# Substitutions in an antibody Fv against an HMA domain-containing protein

The target is an HMA domain-containing protein from Bacteroidota.

Target sequence: MDSSKTATVKVKGVTCSMDVKMISANVEKLNGVSSCKPGKQGTTTTFDVKFNPALITEKEIFAAVEGTGSCENPKERPYKVKQ

Starting Fv, numbered sequentially along each chain: VH: EVQLVESGGGLVQPGGSLRLSCAASGFTFGNYYMNWVRQAPGKGLEWVGEIRDSDRSYTTHYAESVKGRFTISRDDSKNSLYLQMNSLKTEDTAVYYCARANYYDDGDGAIVLRFDPWGQGTTVTVSS VL: DIVMTQTPLSLSVTPGQPASISCKSSQSLEVKFGFTLLNWVLQKPGQSPQRLIYEASNRHSGVPDRFSGSGSGTDFTLKISRVEAEDVGVYYCMQSIIPRTFGQGTKLEIK

Co-folded model of the target and the binder:
Amino acid sequence: MDSSKTATVKVKGVTCSMDVKMISANVEKLNGVSSCKPGKQGTTTTFDVKFNPALITEKEIFAAVEGTGSCENPKERPYKVKQ
Amino acid sequence: EVQLVESGGGLVQPGGSLRLSCAASGFTFGNYYMNWVRQAPGKGLEWVGEIRDSDRSYTTHYAESVKGRFTISRDDSKNSLYLQMNSLKTEDTAVYYCARANYYDDGDGAIVLRFDPWGQGTTVTVSS
Amino acid sequence: DIVMTQTPLSLSVTPGQPASISCKSSQSLEVKFGFTLLNWVLQKPGQSPQRLIYEASNRHSGVPDRFSGSGSGTDFTLKISRVEAEDVGVYYCMQSIIPRTFGQGTKLEIK
Repeated sequence: MDSSKTATVKVKGVTCSMDVKMISANVEKLNGVSSCKPGKQGTTTTFDVKFNPALITEKEIFAAVEGTGSCENPKERPYKVKQ
Repeated sequence: EVQLVESGGGLVQPGGSLRLSCAASGFTFGNYYMNWVRQAPGKGLEWVGEIRDSDRSYTTHYAESVKGRFTISRDDSKNSLYLQMNSLKTEDTAVYYCARANYYDDGDGAIVLRFDPWGQGTTVTVSS
Repeated sequence: DIVMTQTPLSLSVTPGQPASISCKSSQSLEVKFGFTLLNWVLQKPGQSPQRLIYEASNRHSGVPDRFSGSGSGTDFTLKISRVEAEDVGVYYCMQSIIPRTFGQGTKLEIK
């Protein structure tokens, strides 16, 4: 855990505070992720993800973010990771 | 505009049957769970049951007071929710509301977070 | 079944004064990932229920900011900072763990 890596993930499409909690939950359940903490909310919302790169890649983390449903419609996938 | 409109209420004798409908408009009906809630005259709100979406195989759950007598179903192609009520009792007398539920699905189960909107209700009276 | 207990059951308030409603659950409403499954619903006289607060403290769109929700675990509170005539009605807390249950309701009146 202490040898883990941190990535700052920039996300577009977050419109409510519940979106933030759902994204964090969907990322934190991944094997190899120890935390997903939200940063500043806005038109681009950031998440600080602490993970073990031997277990999980950033690509997999980005996919979990973009695979999260929205607070308005649970089957919509409005989030885009900004590079 | 998101709307839910209940219909099918009326007067029925004990032991009888009645089918309620809830017509949805203004949103993608199939993306949401649906609930029935009732309110006896002069009393508080009582949850009746829920039906989930196709991803959860339209699984239903019921309050113990109606289990075995009431059946919730839905037709996503008609944007409609139904409540079939059998073996009605006088204590089933109530205004029946439908409500849309939003959820987070963690893969093992759904966490229902919001109930919005609510319909205007339809009145069922069970008396001799 | 989770029992939801509201206090008081009736409340008379002078316009402009604050109001506070307590809701207690027989079991914790905290679930995975920090979600709290507590909602507040208002039923105005002669109307159907309407949304007010979800997840203990989040106001639904269109709800005035004089309404606030708080609490965690088993103890929850709804506050109205300055009661207005349009706030009359019955307030229900509701937990969304299956089977879903409501509190008894708190009738708010203007005196």

None of these antibodies has been made or assayed, and all structures and outcomes are computed.

## VH N102S/L113K

VH N102 hydrogen-bonds to the backbone of target C71, and VH L113 rests against target M18. The N102S/L113K variant's predicted grip is far looser than that of the starting design, which remains the baseline. No reliable pose emerges. Serine may be too short to reach the backbone, and lysine brings a charge to a nonpolar contact.

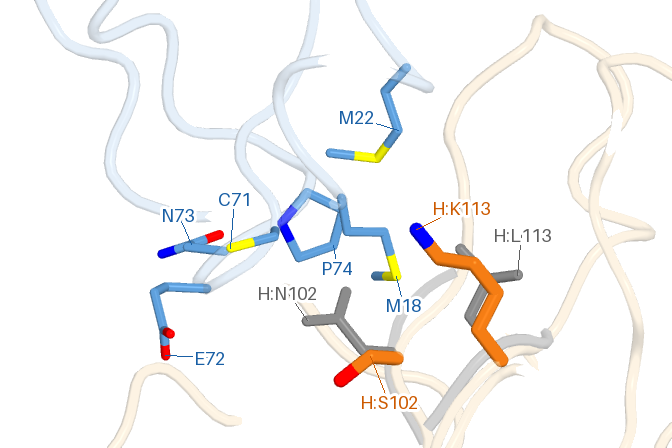
VH N102S/L113K is laid onto the earlier design's pose, with old side chains gray, new ones orange, and target M18, M22, C71, E72, N73 and P74 blue. Here and below, any dashes link polar atoms that lie close in one sampled model; the text goes by what most predictions agree on, which may be fewer bonds.

## VL F35Y/E55D

VL F35 lies against target M18, K21 and M22, while VL E55 forms a salt bridge with that same lysine. With F35Y/E55D, predicted binding drops sharply. The variant cannot be placed with confidence, but the added hydroxyl may be costly to bury, or the shorter acid may reach the lysine poorly.

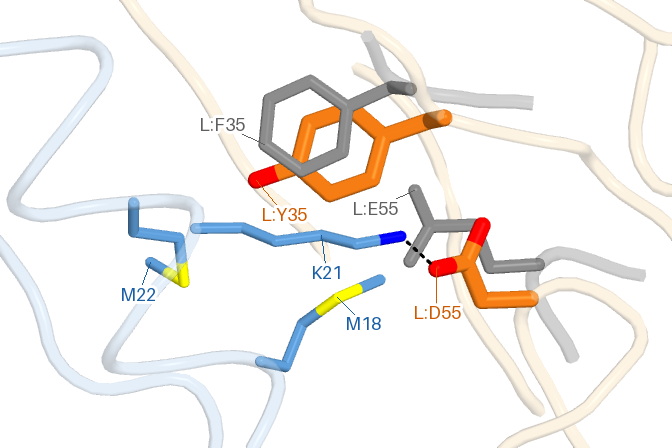
VL F35Y/E55D is shown with target M18, K21 and M22.

## VH Y104F/R114I

VH Y104 touches target M22 and A25, and VH R114 forms a salt bridge with target E72. Computed binding for Y104F/R114I is essentially unaltered, so the baseline stands. VH F104 touches target M22, A25 and N26, VH I114 meets target C71, and VH N102 gains a hydrogen bond to the backbone of target S70. These additions may offset the lost salt bridge.

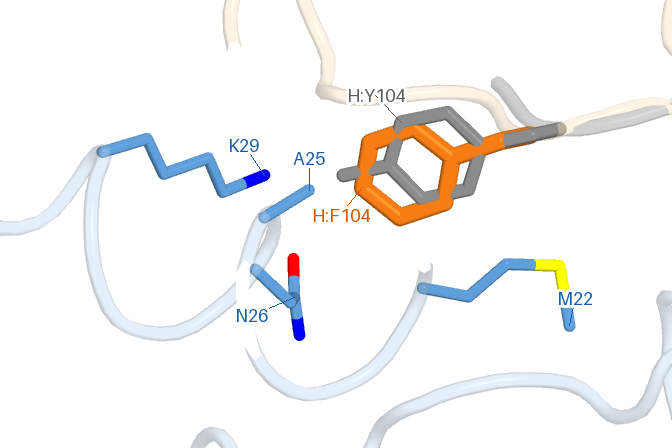
VH Y104F is shown with target M22, A25, N26 and K29.

## VH Y32F/D106Y

VH Y32 sits against target N73 and P74 and hydrogen-bonds to the backbone of target E72. VH D106 makes a backbone hydrogen bond to target K29. The Y32F/D106Y variant's modelled grip is tighter, and it becomes the baseline.

VH F32 keeps the packing without the hydrogen bond, and VH Y106 keeps the backbone bond. The hydroxyl at VH 32 thus seems dispensable, but the contacts do not explain the gain, and neither substitution can be credited alone.

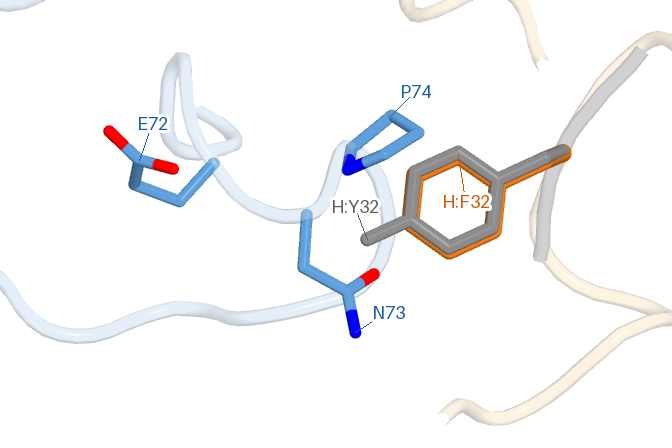
VH Y32F is shown with target E72, N73 and P74.

## VH D53S/Y103R

VH D53 forms a salt bridge with target K75, and VH Y103 leans on target P74. Predicted binding falls steeply with D53S/Y103R, and no dependable pose remains. Removing an acid while adding a positive charge near the lysine is plausibly unfavorable, as is losing an aromatic face against the proline.

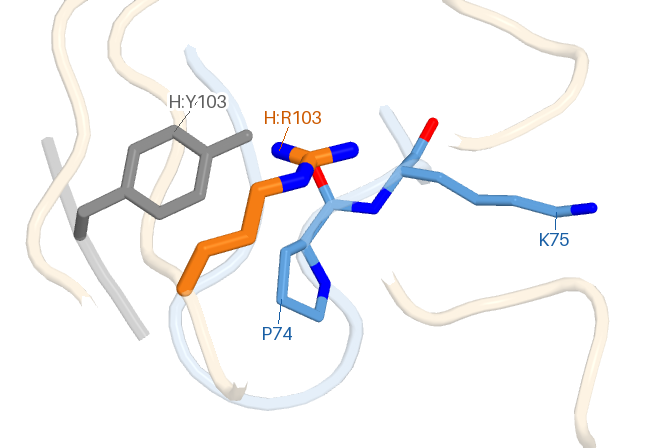
VH Y103R is shown with target P74 and K75.

## VH Y104M/R114N

In the baseline, VH Y104 touches target M22 and A25 and hydrogen-bonds to target N26. VH R114 pairs with target E72 and bonds to the backbone of target C71. Computed binding for Y104M/R114N is weaker.

VH M104 touches all three helix residues without the hydrogen bond, while VH N114 makes no lasting contact. Unlike the earlier isoleucine, asparagine seems to offer nothing in exchange for the salt bridge, although losing the ring at VH 104 may also matter.

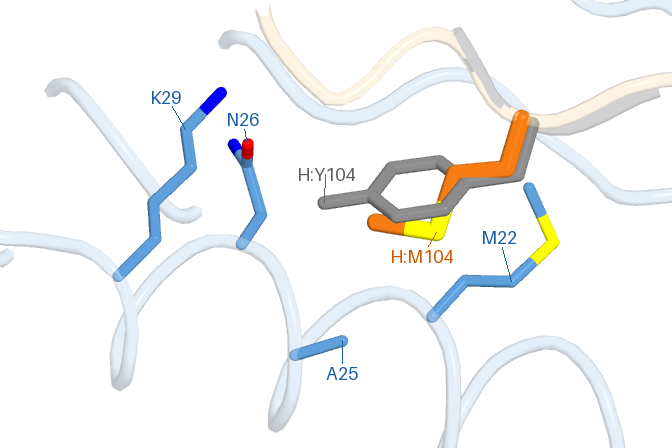
VH Y104M is shown with target M22, A25, N26 and K29.

## VH F32A/Y103L

VH F32 and VH Y103 both contact target P74, and the former also meets target N73. The F32A/Y103L variant's expected grip is much looser, and its placement is uncertain. Aromatic rings stack well against proline, so removing both probably leaves this target loop poorly supported.

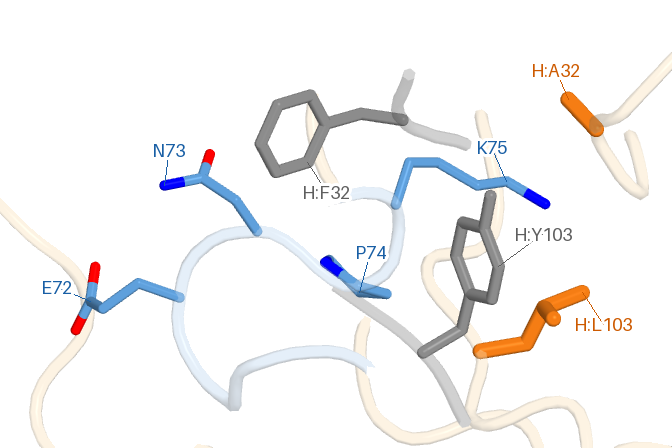
VH F32A/Y103L is shown with target E72, N73, P74 and K75.

## VH G30Y/Y104I

VH G30 has no persistent target contact, whereas VH Y104 engages target M22, A25 and N26. With G30Y/Y104I, predicted binding goes far down, leaving no trustworthy contacts to inspect. Branched isoleucine may fit the helix less well than a flat ring, or replacing glycine may distort CDR-H1.

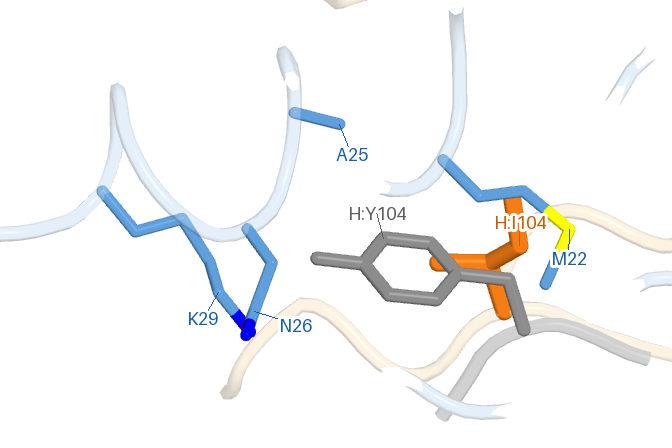
VH Y104I is shown with target M22, A25, N26 and K29.

## VH Y106W/L113W

VH Y106 makes a backbone hydrogen bond to target K29, and VH L113 touches target M18. Computed binding for Y106W/L113W is far tighter, and this variant becomes the baseline.

VH W113 spans target M18 and C71, VH W106 retains the backbone bond, and VL Y54 loses its packing against target M18. The broad indole at VH 113 may help by bridging the target's helix and loop, though its effect cannot be separated from that of VH W106.

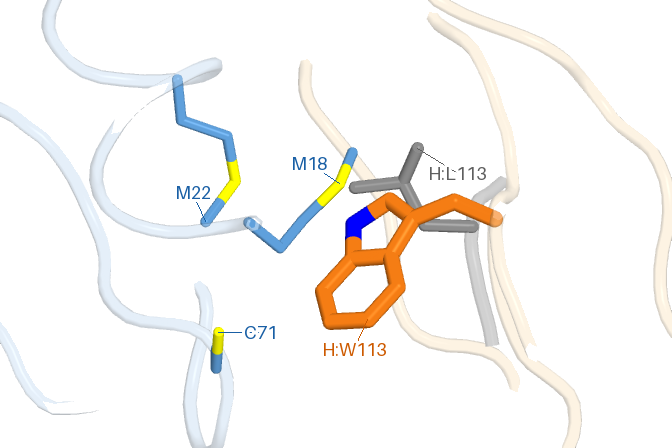
VH L113W is shown with target M18, M22 and C71.

## VH N31D/F32S

VH N31 hydrogen-bonds to target N73 and touches target K75, while VH F32 covers target N73 and P74. The N31D/F32S variant's predicted grip is far looser than the baseline's, with no convincing pose. Aspartate lacks the amide's hydrogen-bond donor and serine cannot replace the ring's surface, so either could be responsible.

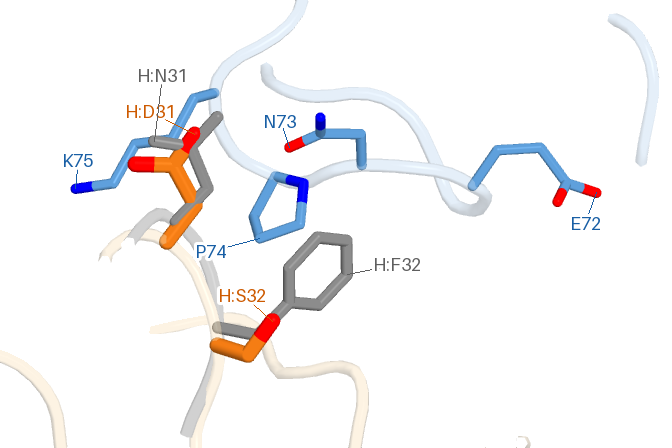
VH N31D/F32S is shown with target E72, N73, P74 and K75.

## VH D53T/Y103H

VH D53 pairs with target K75, and VH Y103 lies against target P74. Modelled binding declines greatly with D53T/Y103H, and the new contacts are unresolved. Threonine cannot form the salt bridge, and the smaller, more polar histidine ring may be a poor partner for proline.

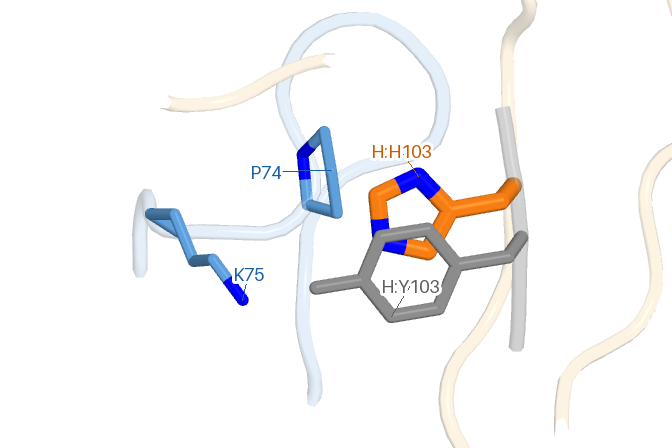
VH Y103H is shown with target P74 and K75.

## VH D53P/VL F33L

VH D53 contributes its salt bridge to target K75, while VL F33 rests on target A25 and K29. Computed binding for D53P/F33L is far weaker, without a settled pose. Proline removes the charge and may bend CDR-H2, while leucine may cover less of the helix.

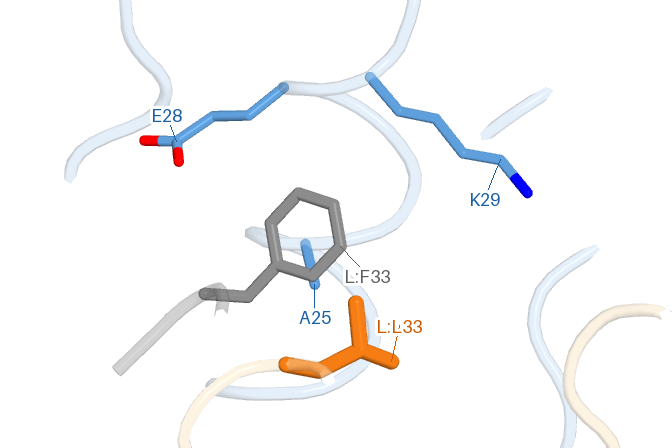
VL F33L is shown with target A25, E28 and K29.

## VH F32N/D55E

VH F32 contacts target N73 and P74, and VH D55 is another salt-bridge partner of target K75. The F32N/D55E variant's expected grip is much looser, and its orientation is unclear. The loss may reflect a polar amide replacing the ring, or a longer acid misplacing an otherwise conserved charge.

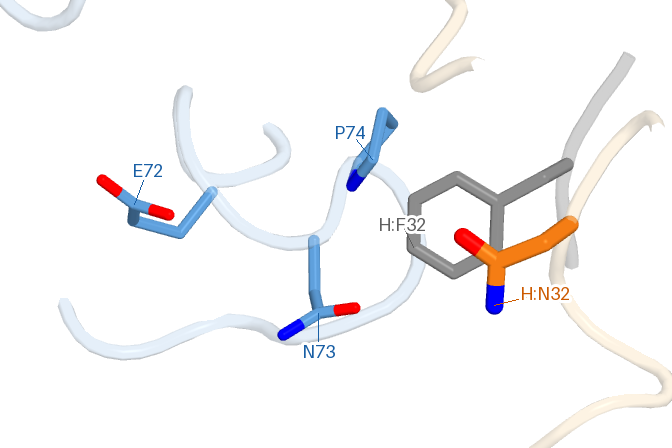
VH F32N is shown with target E72, N73 and P74.

## VH F32L/VL Y54F

VH F32 lies on target N73 and P74, whereas the framework residue VL Y54 only grazes target C16 and M18. Predicted binding drops markedly with F32L/Y54F, and no credible pose results. Since the tyrosine's contact is marginal, this suggests that VH 32 needs a ring as well as hydrophobicity, though a structural role for the VL hydroxyl is possible.

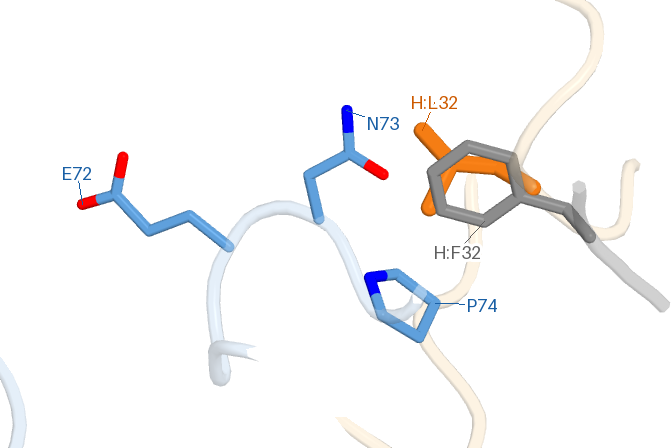
VH F32L is shown with target E72, N73 and P74.

## VH N102R/VL N58V

VH N102 hydrogen-bonds to the backbone of target C71, and VL N58 to target S17. Computed binding for N102R/N58V is weaker, so the baseline is kept.

VH R102 retains the backbone bond and adds packing, a hydrogen bond and a salt bridge at target E72. However, VL V58 only brushes target S17, VH Y104 loses its packing against target N26, and VL F35 no longer rests on target A25. Losses along the helix may outweigh gains at the loop.

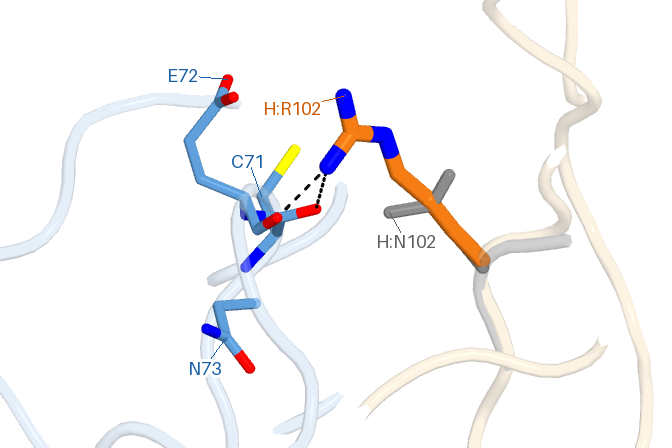
VH N102R is shown with target C71, E72 and N73.

## VH Y32F/D106W/L113W and the target's preferences

The best design overall carries VH Y32F/D106W/L113W with VL unchanged. It is predicted to bind far more tightly than the start, and its interface is modelled with moderate confidence.

Final sequence: VH: EVQLVESGGGLVQPGGSLRLSCAASGFTFGNFYMNWVRQAPGKGLEWVGEIRDSDRSYTTHYAESVKGRFTISRDDSKNSLYLQMNSLKTEDTAVYYCARANYYDWGDGAIVWRFDPWGQGTTVTVSS VL: DIVMTQTPLSLSVTPGQPASISCKSSQSLEVKFGFTLLNWVLQKPGQSPQRLIYEASNRHSGVPDRFSGSGSGTDFTLKISRVEAEDVGVYYCMQSIIPRTFGQGTKLEIK

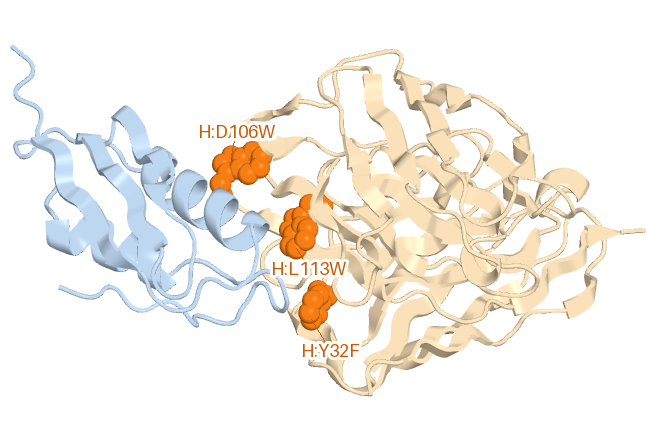
The whole final complex is shown with the target pale blue, the binder pale orange, and side chains that differ from the start as orange spheres.

Because substitutions come in pairs, preferences at single positions remain inferences. At the target's C71–K75 loop, the predictions favor phenylalanine at VH 32 and tyrosine at VH 103 around the proline, aspartates at VH 53 and 55 beside the lysine, and hydrogen-bonding asparagines at VH 31 and 102. VH R114 pairs with target E72, although isoleucine is tolerated there alongside VH Y104F.

Along the target's S17–K29 helix, they favor aromatic side chains at VH 104, VL 33 and VL 35, with VL E55 facing target K21 and VL N58 facing target S17. Tryptophans at VH 106 and 113 are favored together, the latter linking helix and loop. The predictions argue against small, polar or aliphatic replacements for the rings around target P74, against removing acidic charge near target K75, and against adding loop contacts at the helix's expense.